Client: The target is a putative pterin-4-alpha-carbinolamine dehydratase from Nonomuraea, possibly just one domain of it.

Target sequence: MWTQHDNEIRRTVEAPDFLTAIRIVDEIAVEAERLNHHPDIDIRWRKLHLVLTTHDAGGLTDLDYRLAEIIDGIAAKHGA

Starting nanobody, numbered sequentially along the chain: QVQLVESGGGPVEAGGSLRLSCAASGRTEGLFAMAWFRQAPGKEREFLSVLYWKIGVISIADSVKGRFTMSRDPAKITVYLQMNGLKPEDTAVYYCAAKDTYSLSDYRRPSGPYDWGQGTQVTVSS

Modelled complex:
Amino acid sequence: MWTQHDNEIRRTVEAPDFLTAIRIVDEIAVEAERLNHHPDIDIRWRKLHLVLTTHDAGGLTDLDYRLAEIIDGIAAKHGA
Amino acid sequence: QVQLVESGGGPVEAGGSLRLSCAASGRTEGLFAMAWFRQAPGKEREFLSVLYWKIGVISIADSVKGRFTMSRDPAKITVYLQMNGLKPEDTAVYYCAAKDTYSLSDYRRPSGPYDWGQGTQVTVSS
């Protein structure tokens, strides 16, 4: 699901359709703003390519893994 | 909050293998991460590996990569440290550690406190 690549973790979320992909992005955005920590999000139709890292730290922190956990919950809620 | 019990330590000959276990109990609903550390006499506690519980990602320190691996049993809420090719310099007390989600209340600071087990002694003879 999430894989580590040097100083970041990555996941692709595949939604059932494009509208659901956008809903997932919107819910992620709410949580990212709450944490003041934001993923890179690349939207390819119903696929979301997500990247997490902590730029200030020059690598991965617990905040990245915490947000990854939250994202997994959001994706699961929407059947992804 | 989380109680941790390590086991599987003991004496081993150089080149040998050991598998350490750490069972978590108590309030495990918020379990965020479980980790292995070690401390040799007169040295600072050294990070070895961490498993982020819900997402399943494992990170292993470069110093032991290739020799040590980490795994889990979700049903027993237990993590393992498989140690192969043991050397006398691996002699240390090995500690299991855990963080829960509630220990991350300050998301802007990456350091949260670990809950620590009692440790298990590994002694590698030459």

Consultant: Every structure and outcome here comes from prediction, with no binding measurements behind it.

Client: What does S59M do in the nanobody's CDR2?

Consultant: Predicted affinity is lower. Serine only grazes the target's Q4, while the longer methionine rests against it, but the binder moves and its V57 loses the target's W2. That trade may be a poor one. The starting design remains the incumbent.

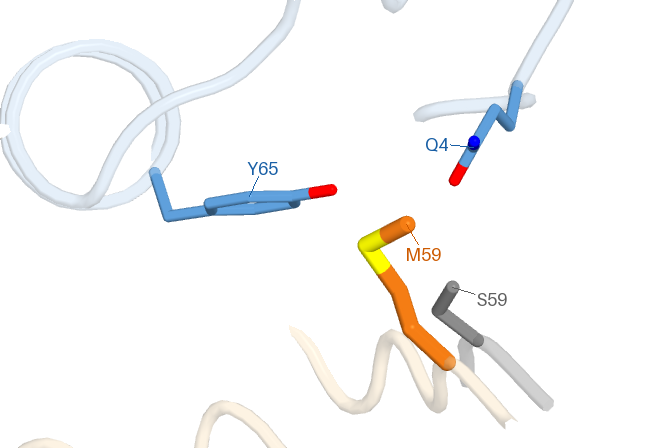
S59M near target Q4 and Y65, with the old side chain gray, the new one orange and target residues blue. In every panel, a dashed line is a polar contact in that particular model; some don't hold up in repeat predictions, and the text doesn't count them.

Client: And Y107V, in CDR3?

Consultant: This replacement is predicted to diminish binding. Tyrosine lies against the target's L35 and R66, whereas valine, in an altered pose, merely brushes the target's T61 and D62. It probably lacks the reach of the ring, so Y107 stays.

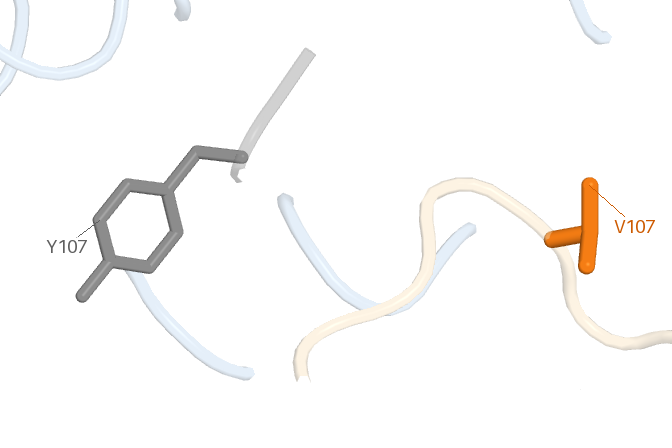
Y107V, with the old binder laid onto the new pose and no target residue close enough to draw.

Client: How does Y52R fare in CDR2?

Consultant: It is predicted to be severely damaging. Tyrosine donates a hydrogen bond to the target's D62 and leans on the target's Y65. Arginine could in principle pair with an aspartate, yet this candidate has no reliable placement, suggesting that charge cannot substitute for tyrosine's shape.

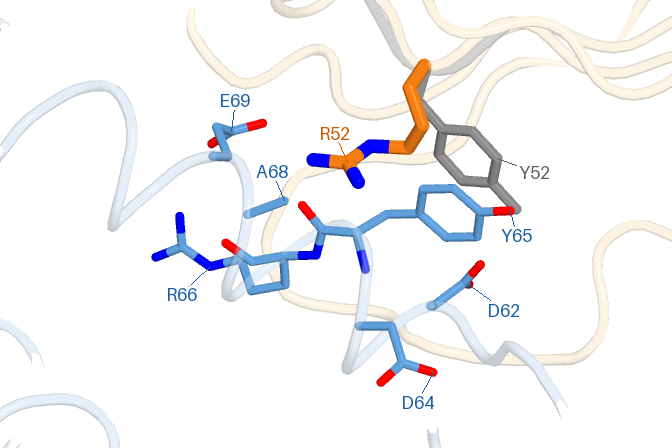
Y52R laid onto the earlier pose, near target D62, Y65, R66 and E69.

Client: What about T101E in CDR3?

Consultant: It is predicted to be tolerated, with no clear gain. Threonine touches the target's R66. Glutamate might seem a natural partner for that arginine, but the binder repositions and the new side chain holds no consistent contact. The incumbent keeps T101.

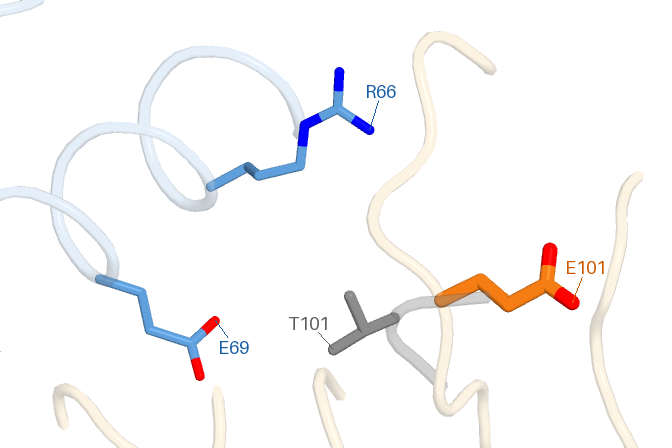
T101E beside target R66 and E69.

Client: What happens with F32E in CDR1?

Consultant: Predicted affinity is far lower. Phenylalanine sits against D62, Y65 and R66 on a target helix, and with glutamate no dependable complex emerges. Losing the ring and bringing a negative charge near the target's D62 could both contribute.

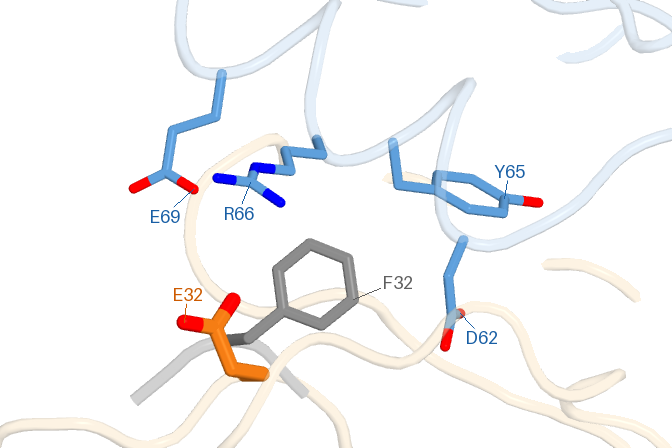
F32E among target D62, Y65, R66 and E69.

Client: How about V57L in CDR2?

Consultant: It is predicted to boost binding. Valine contacts the target's W2 and Y65; leucine keeps both and also reaches I9 on a target strand. The extra carbon seems to fill this hydrophobic patch more completely. This candidate becomes the incumbent.

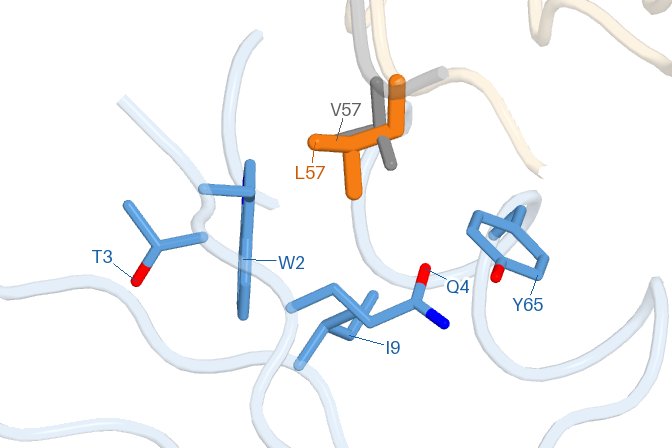
V57L with target W2, I9 and Y65.

Client: On that background, what does Y52T give?

Consultant: A much lower predicted affinity. The incumbent's tyrosine touches the target's D62 and Y65 and hydrogen-bonds to D62, while the threonine candidate cannot be placed with confidence. Threonine retains a hydroxyl, but presumably on too short a side chain to span the gap.

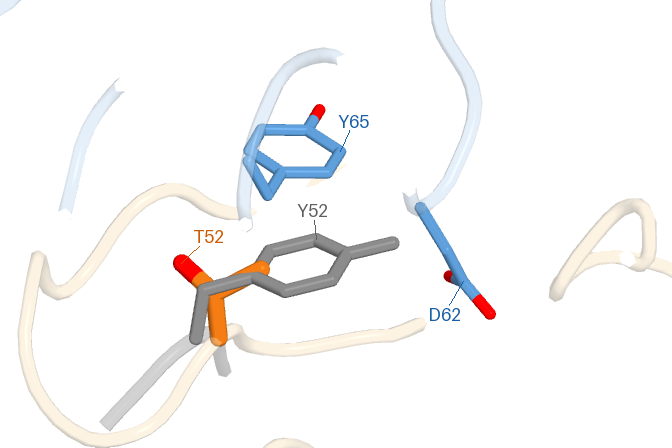
Y52T near target D62 and Y65.

Client: And L57T?

Consultant: That is predicted to diminish binding sharply. Of leucine's three target partners, W2, I9 and Y65, threonine keeps only Y65. Being shorter and more polar, it appears ill suited to this greasy surface, and L57 is retained.

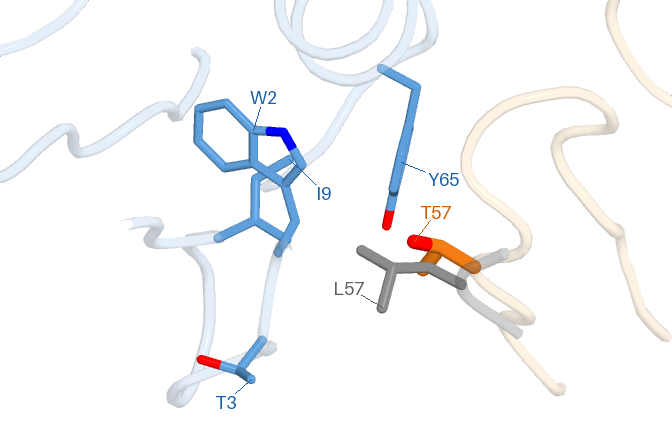
L57T beside target W2, I9 and Y65.

Client: How does Y52I compare with the incumbent?

Consultant: Its predicted affinity is far lower, and no trustworthy pose appears. Isoleucine offers hydrophobic bulk, but neither a flat ring for the target's Y65 nor a donor for the target's D62. Together with arginine and threonine, it suggests that this position needs tyrosine's combination of features.

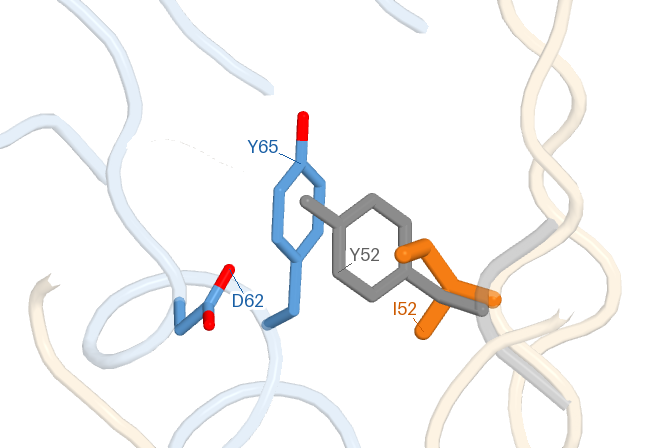
Y52I near target D62 and Y65.

Client: What is the outcome for F32Y?

Consultant: The replacement is predicted to be highly damaging. It adds just a hydroxyl to the ring that meets the target's D62, Y65 and R66, yet the binding mode becomes uncertain. There may be no room for that group, or no good partner for it.

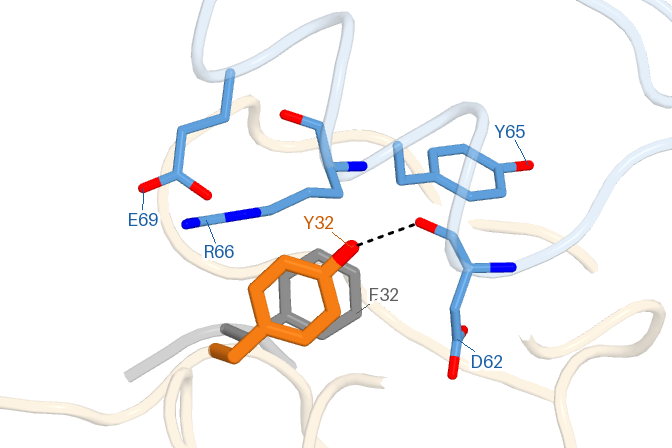
F32Y among target D62, Y65, R66 and E69.

Client: What does L57P do?

Consultant: Predicted affinity falls steeply, with no convincing complex. Proline lacks the reach that lets leucine touch the target's W2, I9 and Y65. It also removes a backbone NH and restricts the chain, which may distort CDR2.

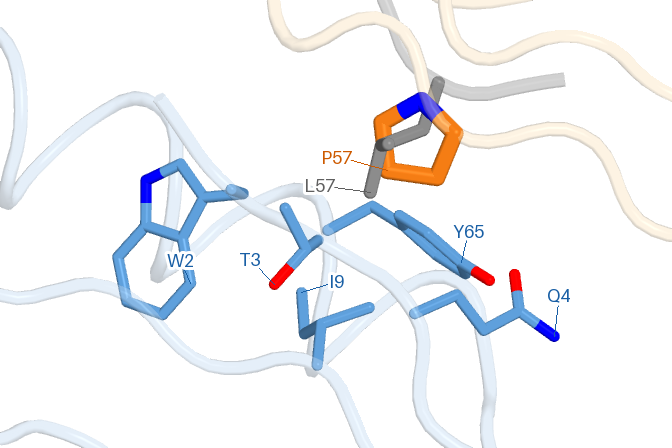
L57P with target W2, I9 and Y65.

Client: And F32W?

Consultant: It is predicted to be very damaging. Tryptophan keeps phenylalanine's contacts with the target's D62, Y65 and R66, and even adds a hydrogen bond to the target's E69. The binder moves, though, and its T101 leaves the target's R66. These contacts hardly explain so large a drop; perhaps the bigger ring forces a poorer overall fit.

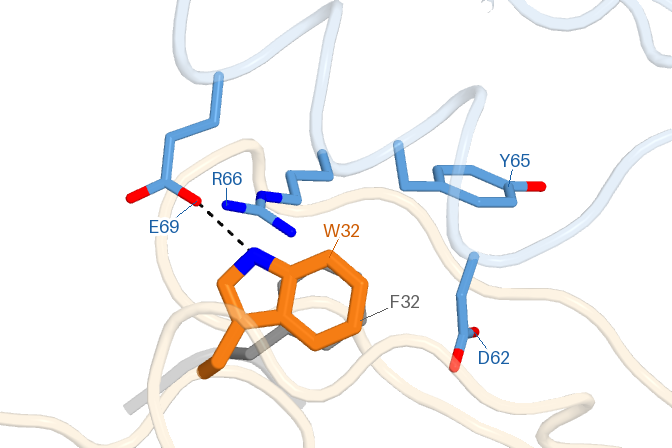
F32W among target D62, Y65, R66 and E69.

Client: What about R108T in CDR3?

Consultant: Predicted affinity is essentially unchanged. Arginine skims the target's N36 and threonine skims the target's L35, so the position looks peripheral. The incumbent stands.

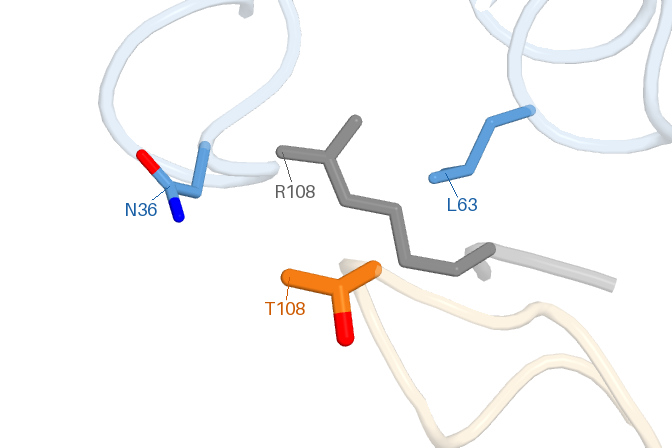
R108T near target N36 and L63, with the old binder laid onto the new pose.

Client: How does F32I fare?

Consultant: It is predicted to diminish binding, though less than the previous replacements there. Isoleucine holds none of the ring's target contacts steadily. In a rearranged pose, the binder's K54 forms a salt bridge with target E69 and its Y102 meets target D62 and R66, while its T101 loses target R66. Those gains may partly offset the missing ring, but F32 stays.

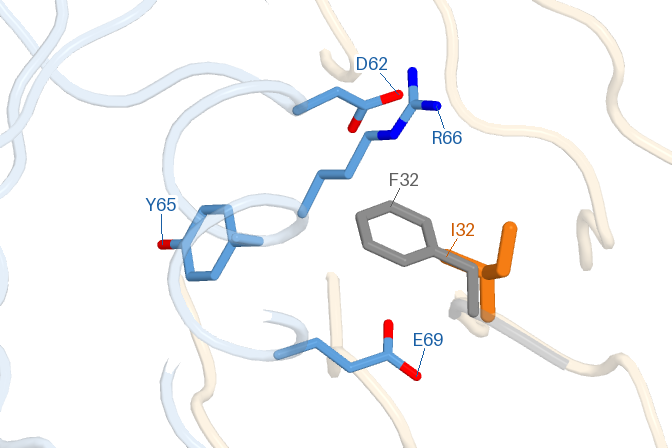
F32I among target D62, Y65, R66 and E69.

Client: What does I55R bring in CDR2?

Consultant: Much lower predicted affinity. Isoleucine nestles against the target's Y65, A68 and E69, whereas the arginine candidate finds no credible pose. Despite the target's acidic E69 and D72 nearby, the spot seems to prefer a compact nonpolar group to a long charged one.

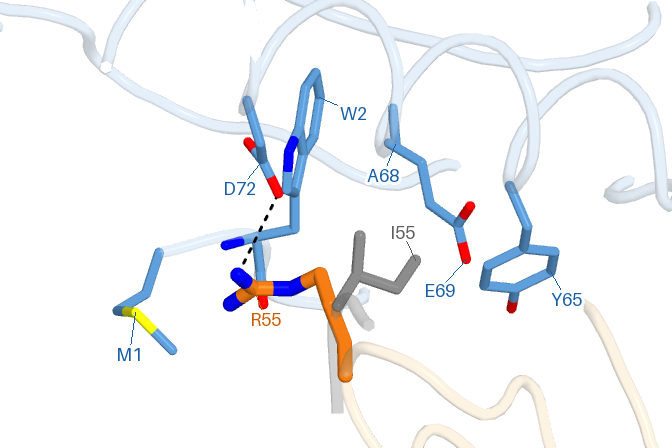
I55R near target W2, Y65, A68, E69 and D72.

Client: And P110S in CDR3?

Consultant: It is predicted to be tolerated, leaving the incumbent in place. Proline has only a glancing contact with the target's D62, and serine has no lasting one, so there is apparently little to lose.

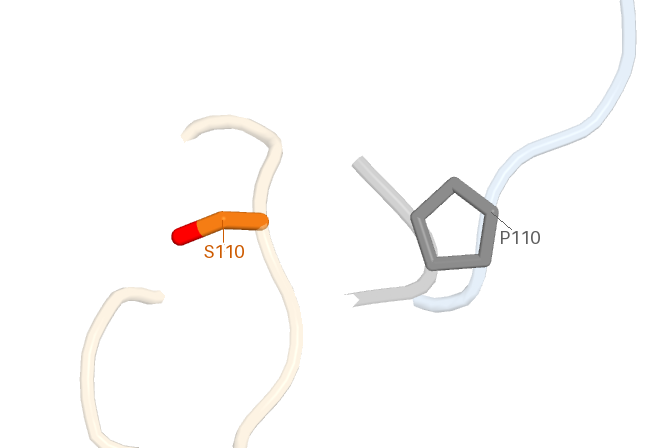
P110S, with the old binder laid onto the new pose and no target residue close enough to draw.

Client: What happens with Y102P in the same loop?

Consultant: It is predicted to be advantageous. Tyrosine has no stable target contact, but proline settles against the target's D62 and R66 as the pose adjusts. The binder gains backbone hydrogen bonds from D100 to target R66 and from S103 to target D62. Its Y107 also reaches target D62, while its T101 gives up target R66. Proline plausibly holds CDR3 in a shape that fits this part of the target. The candidate is the new incumbent.

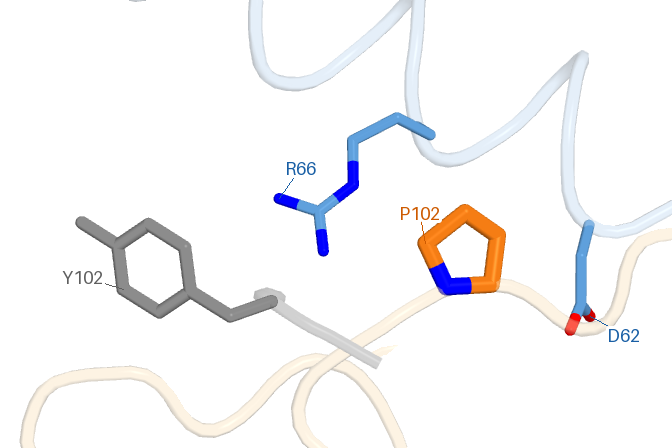
Y102P against target D62 and R66, with the old binder laid onto the new pose.

Client: With that proline in place, what does F32E do?

Consultant: Predicted affinity is again far lower. Phenylalanine now touches the target's E69 as well as D62, Y65 and R66, and glutamate leaves the complex unresolved. The added CDR3 contacts do not seem to compensate for losing the ring.

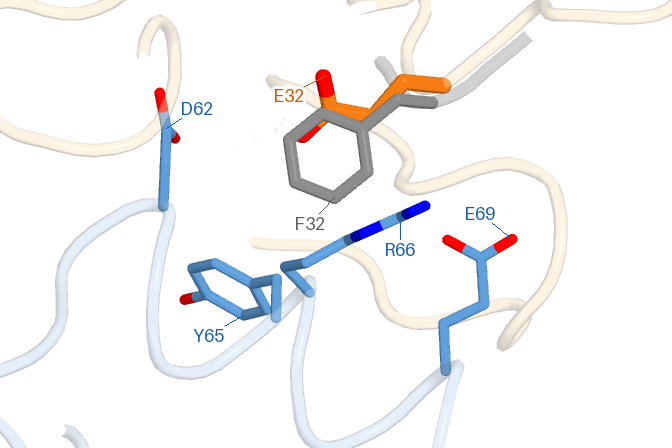
F32E in the proline-bearing design, near target D62, Y65, R66 and E69.

Client: Which design is best overall?

Consultant: The one carrying V57L and Y102P. Its predicted affinity is far higher than the starting design's, although confidence in the modelled interface is only moderate.

Its sequence: QVQLVESGGGPVEAGGSLRLSCAASGRTEGLFAMAWFRQAPGKEREFLSVLYWKIGLISIADSVKGRFTMSRDPAKITVYLQMNGLKPEDTAVYYCAAKDTPSLSDYRRPSGPYDWGQGTQVTVSS

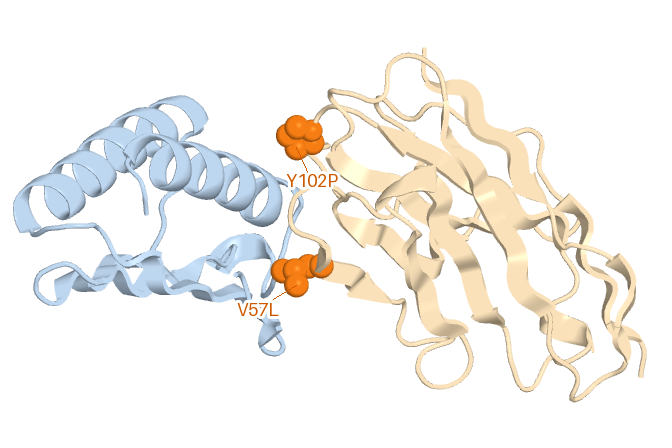
The whole final complex, with the target pale blue, the binder pale orange and the side chains that differ from the start as orange spheres.

Client: So what does this target want from a binder?

Consultant: The predictions favor a close fit around the target's helical D62, Y65, R66 and E69, extending to its hydrophobic W2 and I9. On the binder, they favor phenylalanine at 32 across the helix, tyrosine at 52 for a ring and a hydrogen bond, compact nonpolar isoleucine at 55, and leucine at 57 to reach the hydrophobic patch. In CDR3, they favor proline at 102, with backbone hydrogen bonds on either side, and tyrosine over valine at 107. The binder's K99 forms a salt bridge with target D62 and its K54 touches target E69, but neither is tested by replacement. Binder positions 101, 108 and 110 accept the changes tried without benefit.

The predictions argue against resizing or adding polarity to the ring at 32, trading away the tyrosine at 52, putting threonine or proline at 57, or methionine at 59. They also discourage adding a charge just because an opposite one lies nearby: arginine at 52 or 55 is predicted to be very damaging, and glutamate at 101 to gain nothing.